Biochemist: What is the target, and where does the binder sit?

Structural biologist: It is the UPF0235 protein EVA20_04915 from Actinomycetota. The binder, a nanobody, sits on a patch of strands and loops rich in basic residues. All structures and outcomes here are computed, not measured.

Biochemist: The target sequence is: MVTTAREQRIQRNGFYHDRVPEFTITVRAKPGASRPRIGGAHGEPPELIVAVRETAASGRANAAIETAIATEFGIPPSMVDIRAGHAGRQKTVALYVPDGAAAQATLDRLLASGDD

The starting nanobody, numbered sequentially along its chain, is: QVQLVESGGGSVQAGGSLRLSCAASGKTHRIKRMGWFRQAPGKEREGVAALRTDDGSTYYADSVKGRFTVSLDNAKNTVYLQMNSLKPEDTALYYCAADNIESIDPLNPEGYDYWGQGTQVTVSA

Here is the predicted structure of the unmutated complex.
């Protein structure tokens, strides 16, 4: 999977923010998991596995996915946005992060962590 | 990744028995659940039987309870479905599935990432 960073003007919580680069990842969502986790890879190219307790039927899984990603990447949930695949298991997720290299390192670590 | 290969399908008269096998290969140490699913023509894929690999807990659709038994041979990474007292309604393409994430509903097919190609079971009246 190829991730790209691009700068985008961010306006959240009624405040105008400086431009923050966009870092895009592909996620394999696992709603209804008995134990929430983020890590491991599915497929080729690899998609980051994100498991949440919330079921797809509850309508809360996408928000839980955004929160889990935000926690692992050390950013507020408002800086995580599901761009595509809202109804599907494969999702394209944008992260607005100041350091794309650090975000890539975090992603690489998470993708590898499922081998435990 | 994980590859799954089903076998054991075939044709049988009502009241008969079949045993399906599903051999898992690849990165199998991470599998947390395995299950059997089926799809009859014109119907949605449905869960039949599943098990959790960590504690051996089993789950069955109401329509097969008492007739089907799911089991796992850890040494062979193979899950089995023993199907007894077969009915024409059991006719379907049977799939083996596996996933690396535990689920609160192991019979939900949407939760499984790895799938076999399926094996046909046909039950004649």

What holds them together?

Structural biologist: Mostly CDR3. Its Asp99 forms a salt bridge with target Lys30, and its Asp113 with target Arg28 and Lys30. Binder Glu102 and Ile104 make backbone hydrogen bonds to target Ser34 and Gly32, respectively.

Biochemist: Does the first mutation, Y112K, class as affinity-enhancing, affinity-reducing or neutral?

Structural biologist: Affinity-reducing, by prediction. Binder Tyr112 has no stable target contact, and the lysine variant cannot be placed reliably, so contacts don't explain the loss.

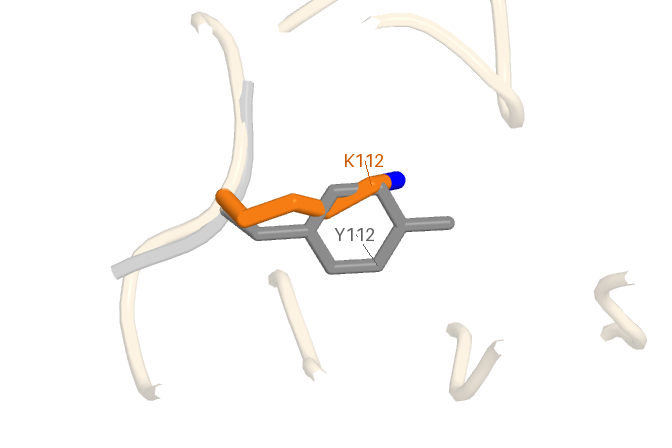
Y112K is laid onto the earlier pose, old side chain gray and new orange, with no target residue (blue in close-ups) near enough to draw. These views use one predicted model apiece and draw its polar contacts as dashes; the discussion ignores those that don't recur across predictions.

Biochemist: Where does R30Q with Y112D and D113E stand against the incumbent, still the starting design?

Structural biologist: About level in predicted binding, so it isn't kept. Binder Arg30 originally touches target Gly114 and Asp115, while binder Asp113 adds a hydrogen bond with target His42 to its salt bridges. The variant's placement is too uncertain to say what survives.

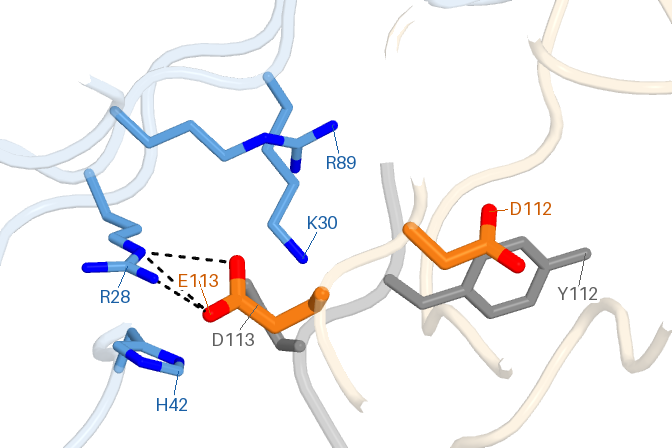
D113E and Y112D are shown with target Arg28, Lys30, His42 and Arg89.

Biochemist: Does combining D99Q, G111L and D113T lose or gain affinity?

Structural biologist: It loses predicted affinity, and no dependable arrangement emerges. Removing the aspartates that pair with target Lys30 is a plausible cause, but the leucine could also contribute.

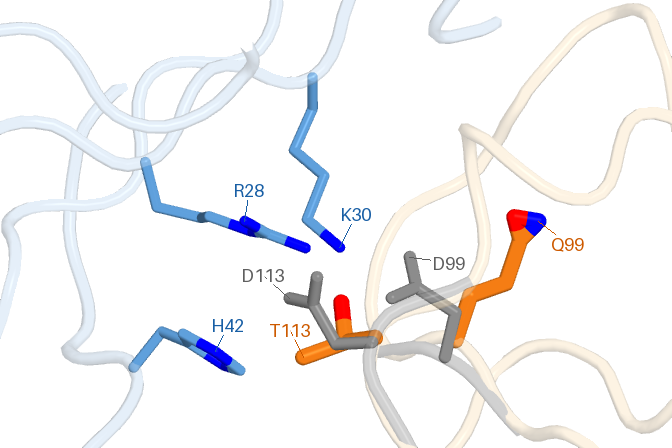
D113T and D99Q are laid onto the earlier pose beside target Arg28, Lys30 and His42.

Biochemist: Could G111D alone cost the binder some grip?

Structural biologist: Yes, the modelled grip loosens. Binder Gly111 only grazes target Lys30 and Arg89, and the variant's position is unresolved. Glycine's small size or flexibility may suit this loop.

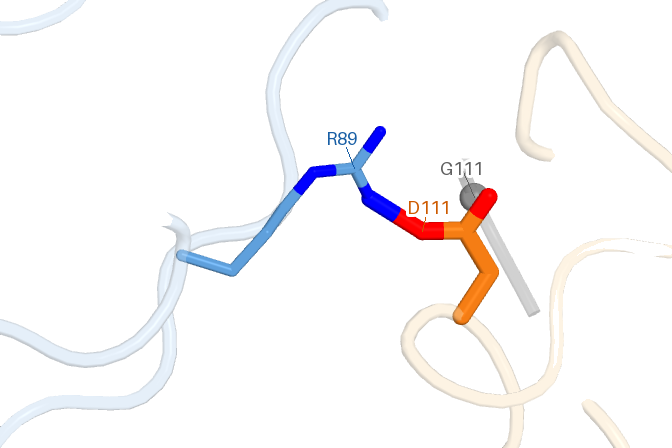
G111D is shown with target Arg89.

Biochemist: Is a variant with N100E, I101V and I104K worth synthesizing for tighter binding?

Structural biologist: Likely so: it is predicted to bind better and becomes the incumbent. Binder Asn100 has no lasting contact, whereas Glu100 forms a salt bridge with target Lys30, hydrogen-bonds to target His42 and, through its backbone, Arg37, and rests against target Ile49. The smaller Val101 keeps isoleucine's packing on target Lys30 and Arg37. Binder Lys104 retains the backbone bond to target Gly32 and adds one to the backbone of target Arg53, despite their like charges.

Elsewhere, binder Tyr114 gains a hydrogen bond to target His42, and binder Arg30 shifts toward target Ala41. Glutamate suits this basic patch, but the round cannot credit any one mutation.

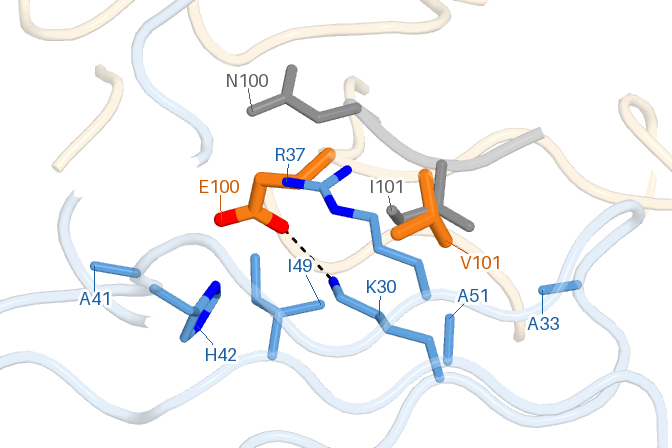
I101V and N100E are shown with target residues including Lys30, Arg37, His42 and Ile49.

Biochemist: On this incumbent, does G111D strengthen, weaken or preserve binding?

Structural biologist: It weakens it, by the computed estimate. Where glycine brushes target Arg89, aspartate forms a salt bridge, but binder Asp113 loses its own bridge to that arginine. The new pairing seems merely to displace an existing one.

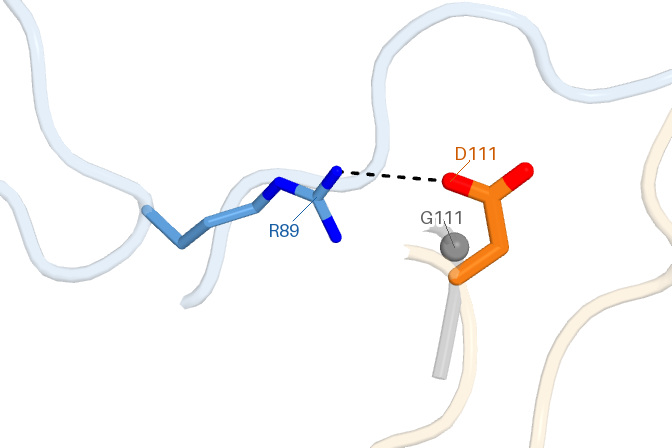
G111D appears beside target Arg89.

Biochemist: How would you classify R33E?

Structural biologist: As strongly affinity-enhancing in the prediction, and it is carried forward. Neither arginine nor glutamate at this CDR1 position holds a target contact. Elsewhere, binder Glu102 gains a backbone hydrogen bond to target Ser34, and binder Lys104 settles against target Gly32. The charge reversal may ease long-range repulsion from the basic site, or help position CDR3.

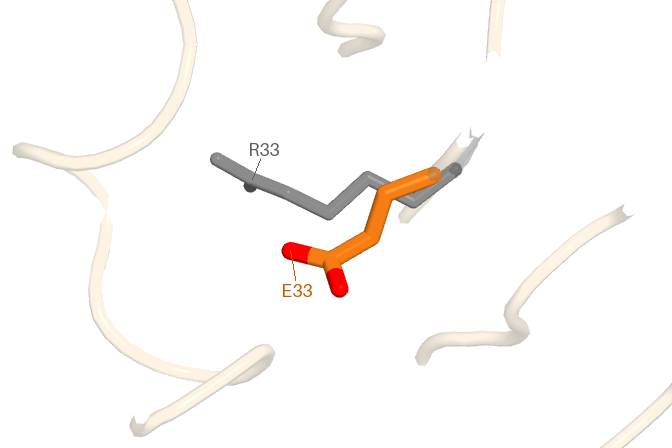
R33E is shown with no target residue near enough to draw.

Biochemist: Where does Y114R stand relative to that design?

Structural biologist: Behind it in predicted binding. Binder Tyr114 lies against target His42 and hydrogen-bonds to it; arginine does neither. Binder Glu100 also loses its bonds to target Lys30 and His42, and new salt bridges, including its own with target Arg37, apparently don't compensate.

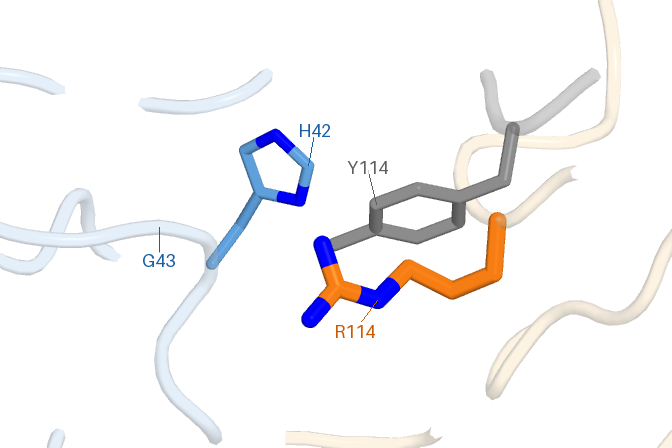
Y114R is shown with target His42 and Gly43.

Biochemist: Does E100Q gain or lose affinity?

Structural biologist: Neither, as modelled, so glutamate stays. Glutamine gives up the bonds to target Lys30 and His42, keeps contact with target Arg37 and Ile49, and hydrogen-bonds to the backbone of target Ala41. That exchange may offset the missing charge.

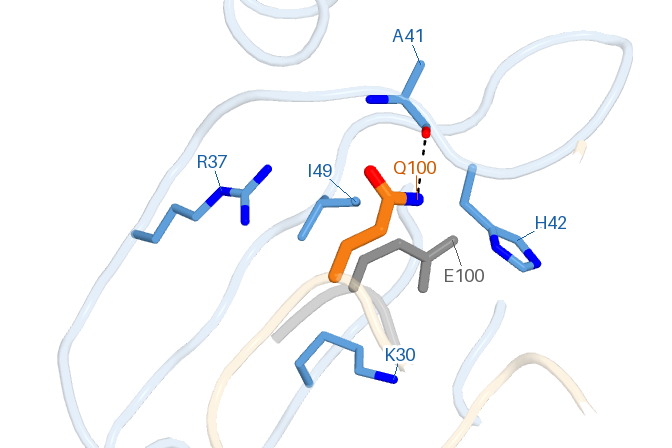
E100Q is shown with target Lys30, Arg37, Ala41, His42 and Ile49.

Biochemist: Could R30S loosen the grip?

Structural biologist: No, the predicted grip tightens, making this the incumbent. Binder Arg30 has a hydrogen bond to the backbone of target Ala41 and a salt bridge with target Asp115, while serine makes no persistent contact. Contacts don't explain the gain; shedding a long, flexible, positive side chain might.

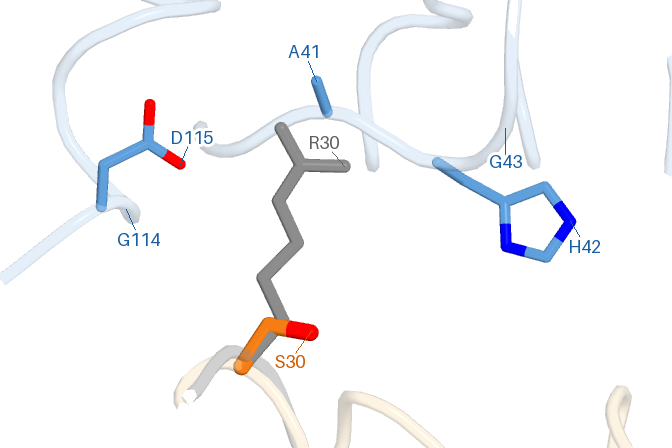
R30S is shown with target Ala41, His42, Gly43, Gly114 and Asp115.

Biochemist: Would D99Q, E100F and G111Y together be worth making?

Structural biologist: No, binding is expected to be far worse, with no trustworthy model of the complex. The acids at binder positions 99 and 100, both paired with target Lys30, disappear as bulky rings enter the loop. Lost charge or crowding could be responsible.

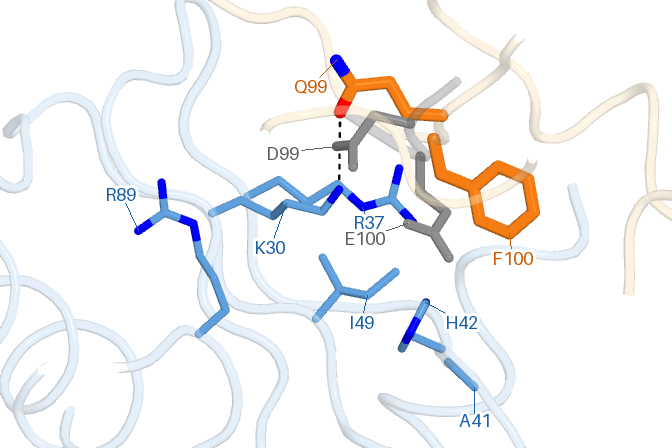
E100F and D99Q are shown with target residues including Lys30, Arg37, His42 and Ile49.

Biochemist: What is your estimate for G111D now that the binder carries Glu33 and Ser30?

Structural biologist: It preserves predicted binding, and glycine stays. Like glycine, the aspartate only skims target Arg89, and it also brushes target Pro31 and Gly32. Its cost appears to depend on the surrounding sequence.

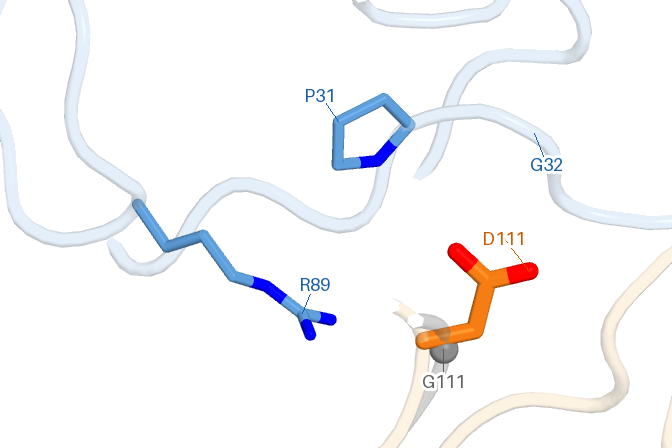
G111D is shown with target Pro31, Gly32 and Arg89.

Biochemist: Is E110D enhancing, reducing or neutral?

Structural biologist: Neutral for computed affinity, and not adopted. Binder Glu110 hardly meets target Arg89, while Asp110 hydrogen-bonds to it through the binder's backbone, with no evident benefit.

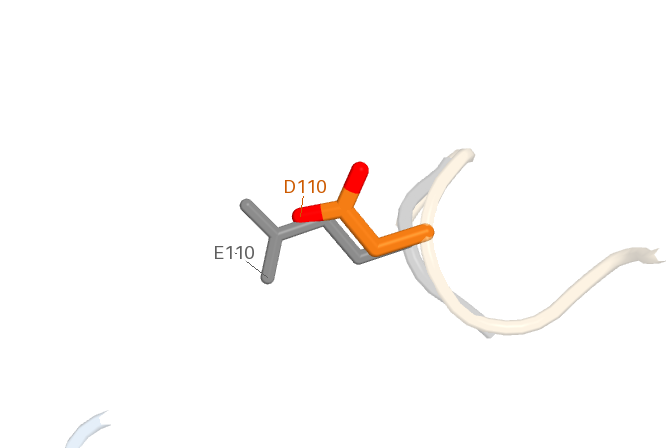
E110D is shown with no target residue close enough to draw.

Biochemist: Where does the combination of E100Q, S103T and G111S stand?

Structural biologist: Far behind the incumbent in predicted binding. Gln100 again loses the bridge to target Lys30, and binder Asp99 stops packing against that lysine. Thr103, like serine, only grazes the target loop from Gly32 to Ser34, and Ser111 brushes target Lys30 instead of Arg89. E100Q alone is neutral on an earlier incumbent, so the other mutations or the combination may be at fault.

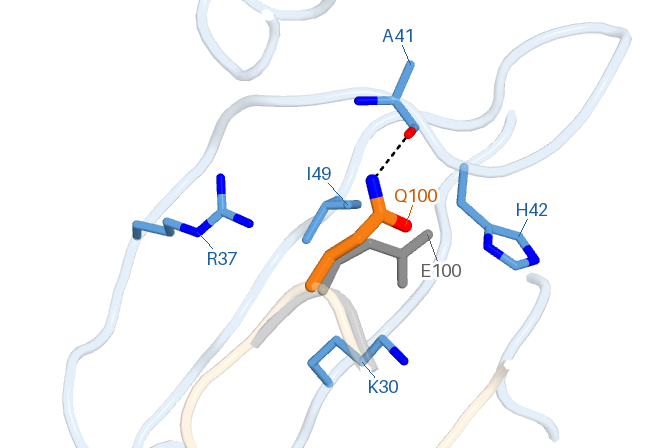
E100Q appears among target Lys30, Arg37, Ala41, His42 and Ile49.

Biochemist: Does K32E lose or gain affinity?

Structural biologist: Neither, by prediction, so the incumbent stays. Binder Lys32 scarcely reaches target Arg37, whereas glutamate forms a salt bridge with it. The cost of stripping water from those charges may cancel the attraction.

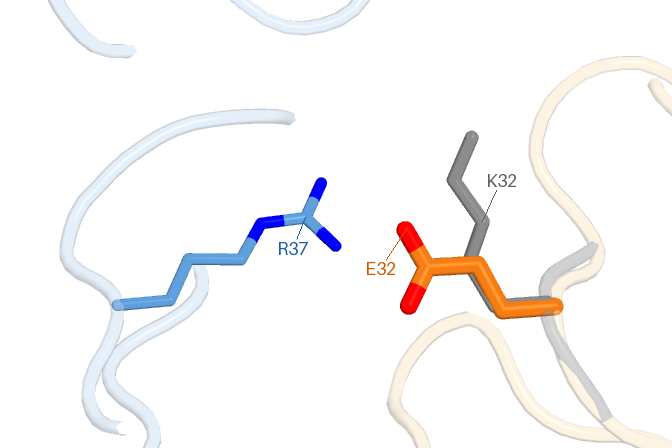
K32E is shown with target Arg37.

Biochemist: Which design is best overall?

Structural biologist: The one carrying R30S, R33E, N100E, I101V and I104K. It is predicted to bind far better than the start, with a confidently modelled interface. Its sequence is: QVQLVESGGGSVQAGGSLRLSCAASGKTHSIKEMGWFRQAPGKEREGVAALRTDDGSTYYADSVKGRFTVSLDNAKNTVYLQMNSLKPEDTALYYCAADEVESKDPLNPEGYDYWGQGTQVTVSA

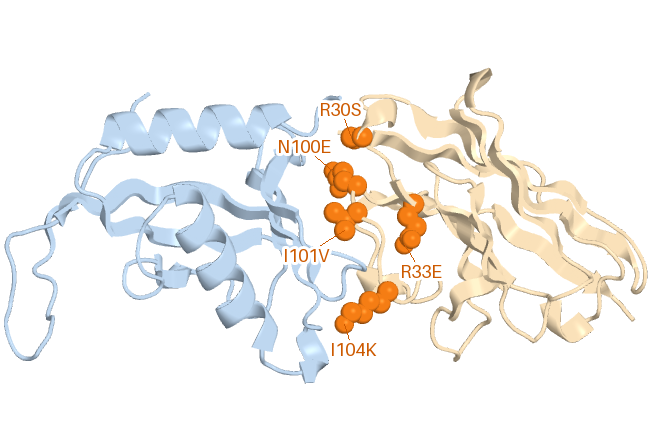
The whole final complex shows the target pale blue, the binder pale orange and the side chains changed from the start as orange spheres.

Biochemist: What does this target want from a binder?

Structural biologist: The predictions favor an acidic CDR3, with Asp99 and Glu100 facing target Lys30, and Asp113 engaging target Arg28, Lys30 and Arg89. Glutamine is tolerated at 100 as a lone change. The binder's compact, hydrophobic Val101 nestles against target Lys30, Ala33 and Ala51, and its aromatic Tyr114 meets target His42. The backbones of binder Glu102 and Lys104 hold the target loop at Ser34 and Gly32. In CDR1, Lys27 and His29 reach target Asp115, while serine at 30 and glutamate at 33 are favored over arginine.

The predictions argue against lysine at binder position 112, arginine at 114, removing several CDR3 acids together, or replacing Gly111. They also show no automatic reward for a new salt bridge, especially one that takes another residue's partner.